# Substitutions in an antibody against a RelE/StbE family toxin

The target is a RelE/StbE family addiction module toxin from Bacilli.

Target sequence: MNEYRIEVSESAQNDLREIVRYIQTDLTSPGTAEHFLDGIEKMLEQLAFMPQKFQYVRDDYLASKEYRYTRYKSYLIFYTVDDNHHFVYIHRILNSSRQWEYLI

Starting antibody Fv, numbered sequentially along each chain: VH: EVQLVQSGPELKKPGASVKVSCKASGYIAIFDKINWVRQAPGQGLEWMGWISIVTGATTYADDFKGRFVFSLDTSVSTAYLQISSLKAEDTAVYYCERRLPGHNWGQGTLVTVSS VL: DIQVTQSPSSLSASVGDRVTITCITSTDVNNYLNWYQQKPGKVPKLLISGASFLGPGVPSRFSGSGSGTDFTLTISSLQPEDVATYYCLQYYDSPRTFGQGTKVEIK

In silico complex, binder last:
Amino acid sequence: MNEYRIEVSESAQNDLREIVRYIQTDLTSPGTAEHFLDGIEKMLEQLAFMPQKFQYVRDDYLASKEYRYTRYKSYLIFYTVDDNHHFVYIHRILNSSRQWEYLI
Amino acid sequence: EVQLVQSGPELKKPGASVKVSCKASGYIAIFDKINWVRQAPGQGLEWMGWISIVTGATTYADDFKGRFVFSLDTSVSTAYLQISSLKAEDTAVYYCERRLPGHNWGQGTLVTVSS
Amino acid sequence: DIQVTQSPSSLSASVGDRVTITCITSTDVNNYLNWYQQKPGKVPKLLISGASFLGPGVPSRFSGSGSGTDFTLTISSLQPEDVATYYCLQYYDSPRTFGQGTKVEIK
């Protein structure tokens, strides 16, 4: 089975910058930030291998648009799959406590 | 598409230093790490370590702690490998590599150390 | 450090032969194992990621299998362009470690 390409939106990249800044600066835990990034890399690899593995979001509208999600620690990774062009598009990476339905 | 373009070959004497560059062009994801891999002539691949693009944090394999230093200049999207106090056994091709988003290898930089 | 032992160190086979290369890790690497192909004078190229997933543009005669500590790269029908040295890499834990390599030649 062929690996999918991963494409990461500008918004998702900004999400990661903010999370890393929060962990490093506000929590003063730079070792934790590096561990988090390693986990994100491995989670994105899982999406590249089997992007249909994880469920649709539990919001009816977003599910109708085929948004899927997976979790890493307290964060949700929201993505869609383009099977025709064989890529996974990462839309957002957001804390699960946020009102993410309005942020996607 | 990201390409990794490395600096050209180097011929050095024992005791000198060398700085190999690895410039990323195109799209760069912030969770990326730049890995460094060594291959001595006729030998296998050795993972030397990595540097995190977003944090600048480094990890070195045991055999590469000391004389080998990774660094970044994010203003020009370039990672560096510096080797000090060069020895003949440092003669090798040095690759930079990133796995996500596209599994890219640099073309390699031959460093030759001879007297 | 996780040790990675690759076998055989070299092999010679005829065009059309089935070729297998094995990689054994000193501990469970949770399928975080890649295979690379390096043709003479060229840079390494990803063949297999995550133990069994074909890299982009990799011919279907290549396959990866195994889990835990025992992994296999298979070339179902060896072609002349498959002359190369093959390496496995574990990336479960730091430091990442390569196998010693397997040189594949045509008889």

All structures and binding changes here are computed predictions, not measurements.

## 1. Heavy Y27Q, heavy I30Y, light G55H

These substitutions leave predicted binding about level with the starting design, which remains the reference. In CDR-H1, heavy Q27 loses the tyrosine's hydrogen bonds to target Q13 and the V8 backbone, while heavy Y30 trades target L16 and R17 for Q13. Light H55 adds a hydrogen bond to target E3, perhaps compensating.

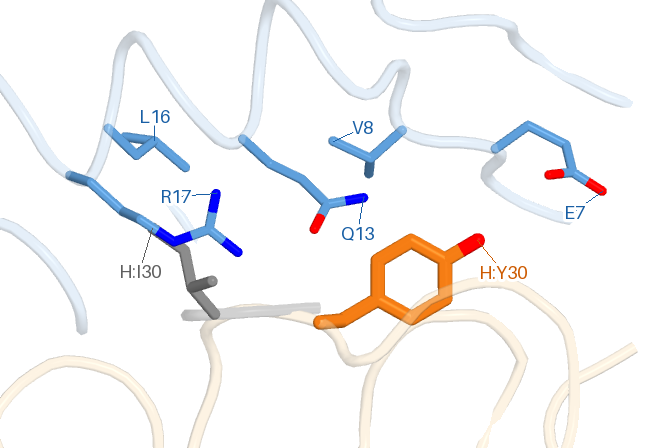
Heavy I30Y near target Q13, L16 and R17, with the old side chain gray, the new one orange and target residues blue. Throughout, dashed lines are the polar contacts of just the one model drawn; a bond that most other predictions lack is treated as absent in the text.

## 2. Heavy R99H, light S49Y

The pair brings a predicted loss and is dropped. In CDR-H3, heavy H99 touches target E41 but lacks the arginine's salt bridges to E41 and E45. In the framework, light Y49 gives up serine's hydrogen bond to target E3. The pose also shifts, obscuring the cause.

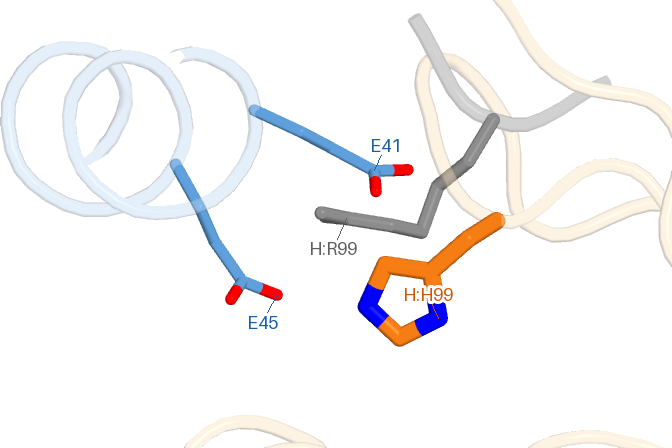
Heavy R99H with target E41 and E45.

## 3. Heavy Y27I, light S49K

By the model, this variant is less likely to bind, so the reference stays. Heavy I27 loses steady contact with the target. Light K49 forms a salt bridge to target E3, but light F53 and L54 lose contacts with target M1. Since variant 1 tolerates losing heavy Y27, the longer residue at light 49 is the likelier problem.

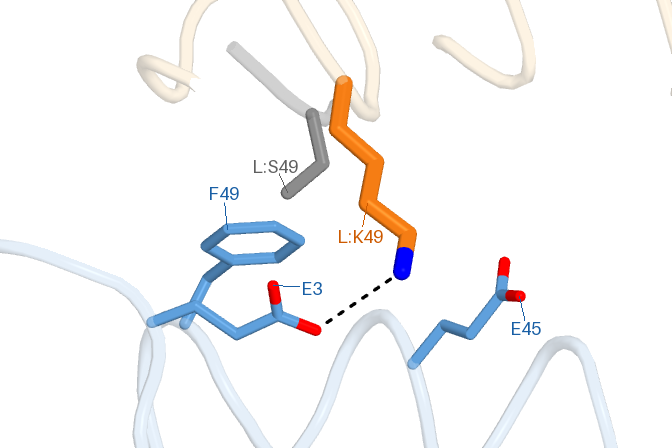
Light S49K beside target E3, E45 and F49.

## 4. Heavy I30A, F31D and T55V

The result is a predicted loss, and none is kept. Heavy A30 no longer reaches target L16 and R17. Heavy D31 puts a charge against nonpolar target V8 and L16, which is probably costly. In CDR-H2, heavy V55 lacks the hydroxyl that bonded to target E34. The pose moves as well.

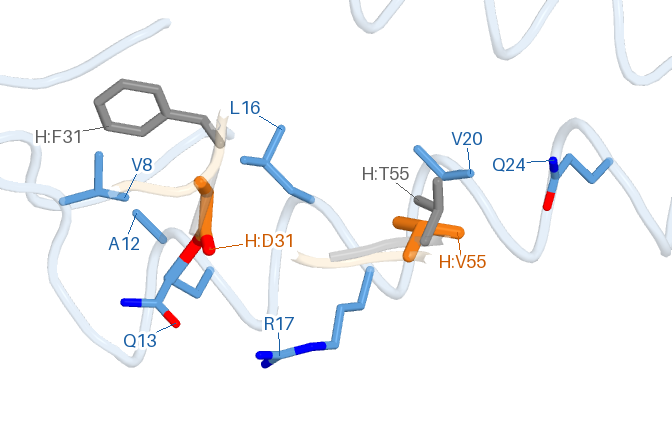
Heavy F31D and T55V near target V8, L16 and V20, with the old binder laid onto the new pose.

## 5. Heavy A29Y and I30V

This variant is more likely to bind, by the model, and becomes the reference. Heavy A29 only grazed target Q13; the tyrosine lies against V8 and Q13 and hydrogen-bonds to the V8 backbone, a bond heavy Y27 relinquishes. Heavy V30 keeps target L16 and R17 and adds a backbone hydrogen bond to Q13. Together they appear to seat CDR-H1 more snugly.

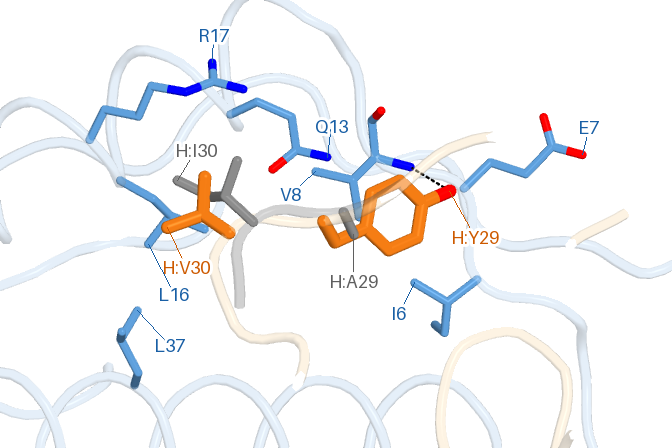
Heavy A29Y and I30V by target V8, Q13, L16 and R17.

## 6. Heavy F31M, light F53L

A predicted loss follows, leaving the reference unchanged. Heavy M31 retains target V8, E41 and L44 but loses L37. In CDR-L2, light L53 keeps target F49 but loses M1 and M50, and light S49 stops bonding to E3. Both replacements are hydrophobic, so shape may matter here.

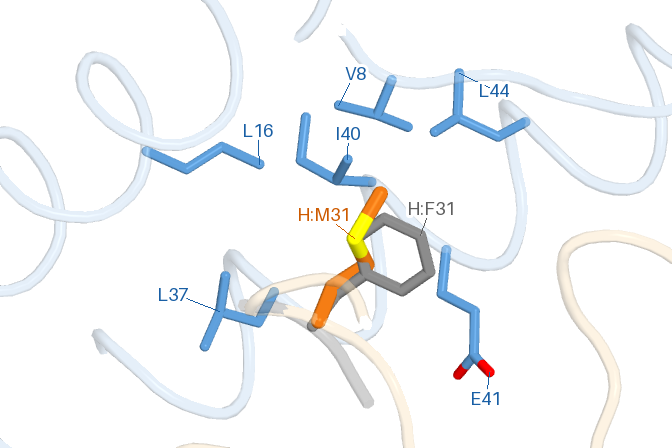
Heavy F31M among target V8, L37, E41 and L44.

## 7. Heavy F31V and V54L

These give a predicted gain and form the new reference. Heavy V54 had no steady contact in the previous reference, whereas the longer leucine reaches target R17, V20 and L37, plausibly burying nonpolar helix surface. The compact heavy V31 settles against target L16, I40 and E41, and heavy K33 regains a salt bridge to E41.

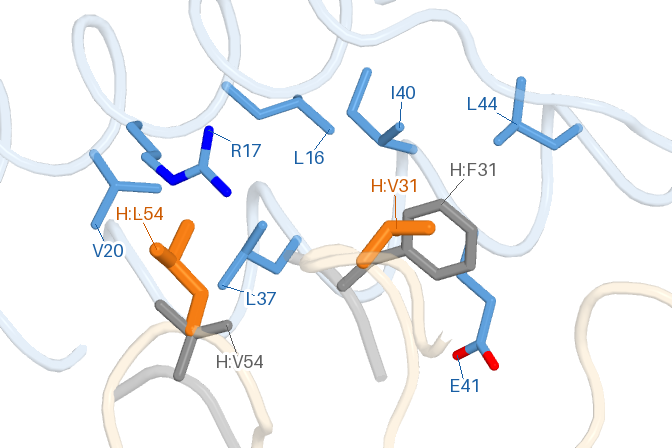
Heavy F31V and V54L against target L16, V20, L37 and I40.

## 8. Heavy Y29D, heavy L54K, light F53W

The model finds this variant far less likely to bind, and it is discarded. Heavy D29 swaps the tyrosine's contacts with target E7, V8 and Q13 for a salt bridge to R17. Heavy K54 abandons target V20 and L37 and brings positive charge near R17. Light W53 keeps its contacts and adds target Q46, so suspicion falls on the heavy substitutions.

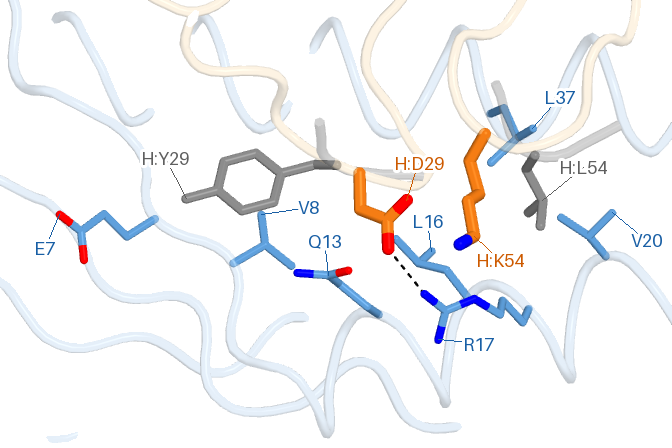
Heavy Y29D and L54K around target V8, Q13, R17 and V20.

## 9. Heavy A57V, light F53N

Predicted binding is essentially unchanged, and the reference stands. Heavy V57, in CDR-H2, adds target L37 to its contact with E34. Light N53 keeps target F49 but loses M50. The pose shifts and CDR-H1 exchanges contacts, so effects may cancel, but an aromatic ring at light 53 seems dispensable.

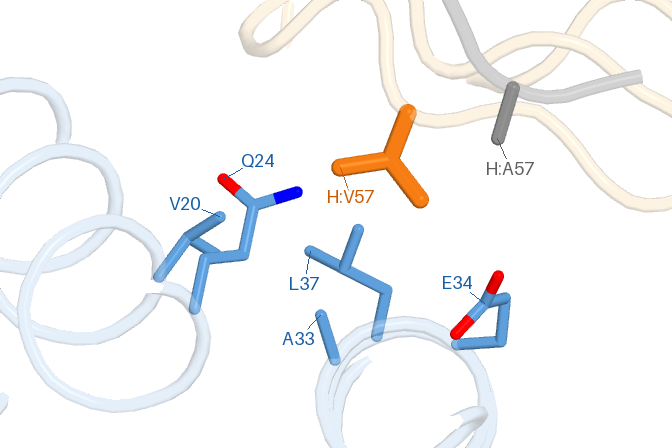
Heavy A57V next to target E34 and L37.

## 10. Heavy L54D, light Y32F

The predicted loss is large, and both are rejected. Heavy D54 forms a salt bridge to target R17 but leaves V20 and L37, while light F32, in CDR-L1, touches target K42 as the tyrosine did. Both charges at heavy 54 now accompany large losses, suggesting that nonpolar contact matters more there than pairing with R17.

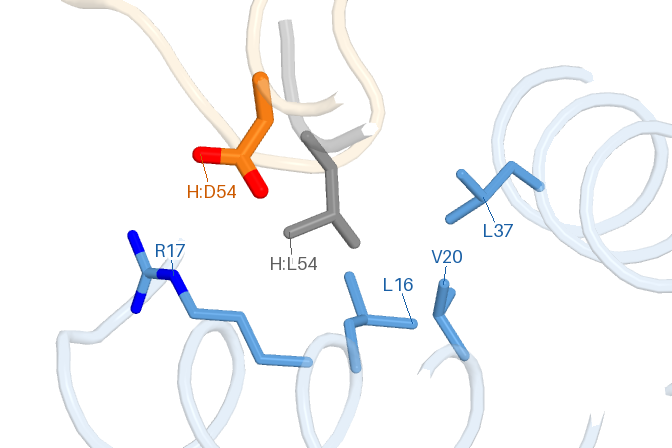
Heavy L54D with target R17, V20 and L37.

## 11. Heavy K33H, heavy L54I, light S49F

This combination is less likely to bind, by the model, and is set aside. Heavy H33 replaces salt bridges to target D38 and E41 with hydrogen bonds to E34 and E41, probably a poorer match for this acidic surface. Heavy I54 trades target V20 for L16, and light F49 cannot hydrogen-bond to target E3. Any of these could contribute.

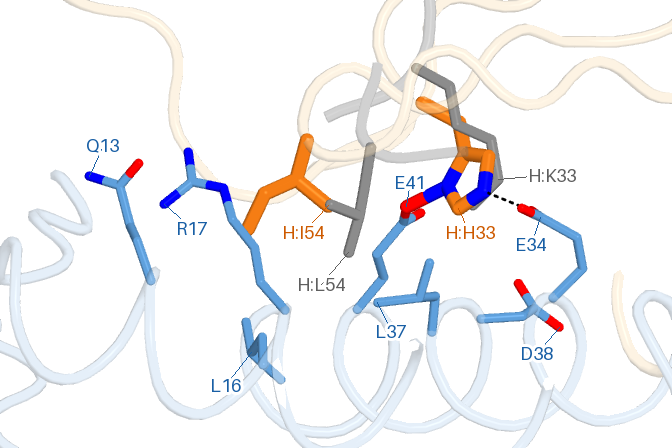
Heavy K33H and L54I near target L16, L37, D38 and E41.

## 12. Heavy T55R, light Y32R, light Y92D

A predicted gain makes this the reference. Heavy R55 stretches across target V20 and L37, hydrogen-bonds to Q24 and turns threonine's hydrogen bond with E34 into a salt bridge. Light R32 still touches target K42 and takes over the E45 salt bridge from heavy R99. In CDR-L3, light D92 loses the backbone hydrogen bond to target K42. The arginines suit their acidic partners, though neither is tested alone.

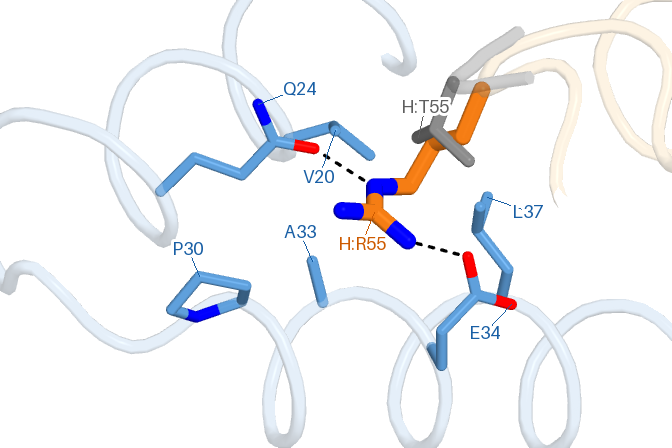
Heavy T55R among target V20, Q24, E34 and L37.

## 13. Heavy R55M, light S49R

Here the model predicts a loss, so neither is carried forward. Heavy M55 covers similar surface but lacks the polar bonds to target Q24 and E34. Light R49 forms a salt bridge to target E3, while heavy R99 and H103 lose their bonds to it. Again, a larger residue at light 49 may disturb its neighbors.

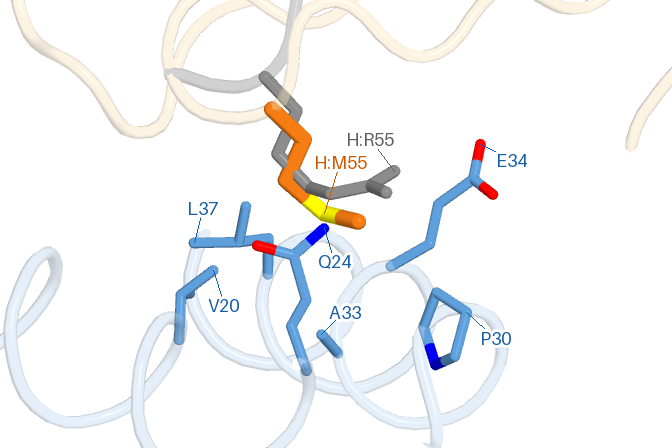
Heavy R55M beside target V20, Q24, A33 and E34.

## 14. Heavy V30D, heavy P101M, light F53Y

These make binding less likely, by the model, and the reference holds. Heavy D30 gains a salt bridge to target R17 but loses L16. Heavy M101, in CDR-H3, lacks the backbone hydrogen bond that proline made with target I6. Light Y53 preserves the phenylalanine's contacts, which points toward the heavy substitutions.

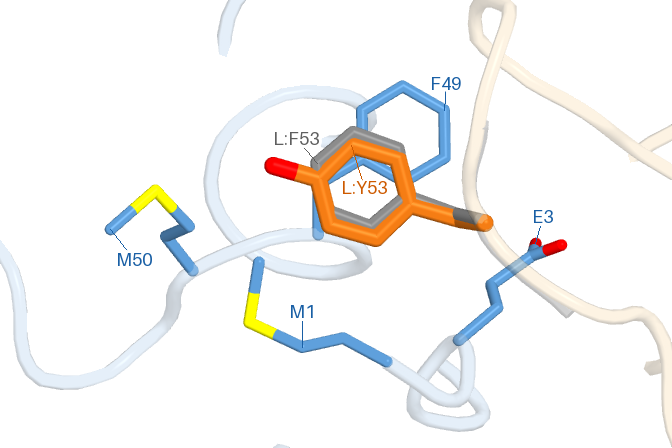
Light F53Y with target M1, F49 and M50.

## 15. Heavy V30L and V31Y

Enlarging both residues yields a predicted loss, and the valines stay. Heavy L30 reaches target R17 and L37 but loses its backbone bond to Q13. Heavy Y31 gains target L16, L37 and L44 while leaving I40, and heavy K33 loses its E41 salt bridge. The added bulk may displace the loop.

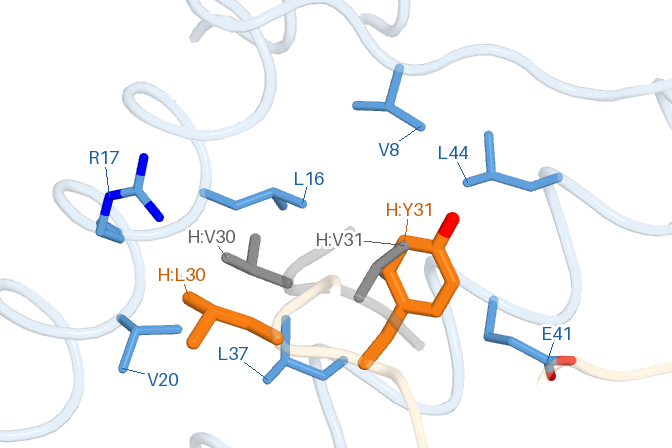
Heavy V30L and V31Y near target L16, L37, E41 and L44.

## 16. Heavy V30I and R55T

Restoring these starting residues makes no clear predicted difference, so the reference is retained. Heavy I30 keeps the backbone bond to target Q13 and trades L16 for R17. Heavy T55 loses target V20, Q24 and L37 but hydrogen-bonds to E34. Arginine thus seems optional here, and may not explain the gain in variant 12.

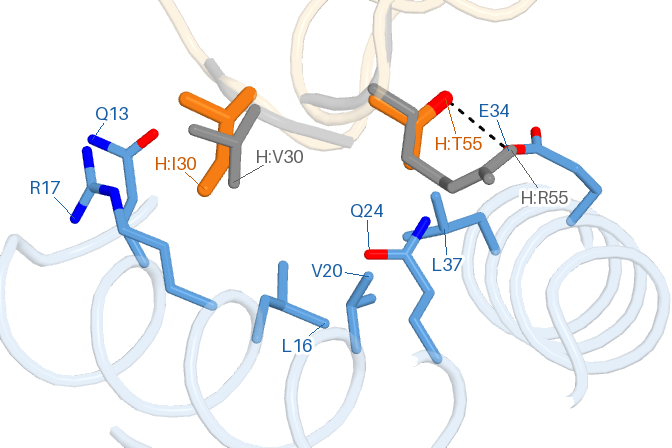
Heavy V30I and R55T with target Q13, R17, Q24 and E34.

## The resulting design

The best design is variant 12, far more likely to bind than the start, by the model. It carries heavy A29Y, I30V, F31V, V54L and T55R, with light Y32R and Y92D.

Final sequence: VH: EVQLVQSGPELKKPGASVKVSCKASGYIYVVDKINWVRQAPGQGLEWMGWISILRGATTYADDFKGRFVFSLDTSVSTAYLQISSLKAEDTAVYYCERRLPGHNWGQGTLVTVSS VL: DIQVTQSPSSLSASVGDRVTITCITSTDVNNRLNWYQQKPGKVPKLLISGASFLGPGVPSRFSGSGSGTDFTLTISSLQPEDVATYYCLQYDDSPRTFGQGTKVEIK

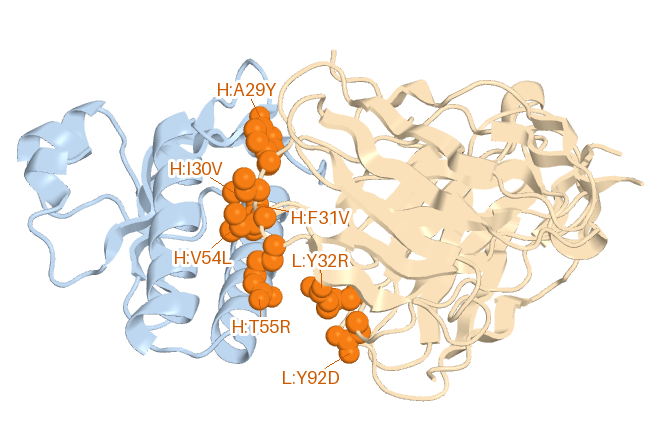
The final complex, with the target pale blue, the binder pale orange and side chains that differ from the start as orange spheres.

## What this target wants

Because substitutions come in groups, preferences at single positions are inferences. The predictions favor tyrosine at heavy 29 against target V8 and Q13, valine or isoleucine at heavy 30, compact valine at heavy 31, and leucine at heavy 54 over target V20 and L37.

For the acidic residues, they favor lysine at heavy 33 facing target D38 and E41, arginine at light 32 facing E45, and a hydrogen-bond donor such as arginine or threonine at heavy 55 facing E34. Near the target's N-terminus, they favor retaining small light S49, the backbone bonds of light L54, and heavy R99 and P101.

They disfavor charge at heavy 54, aspartate at heavy 29 to 31, and bulk at light 49. A new salt bridge to target R17 or E3 is no assurance of a predicted gain when it displaces existing packing or hydrogen bonds.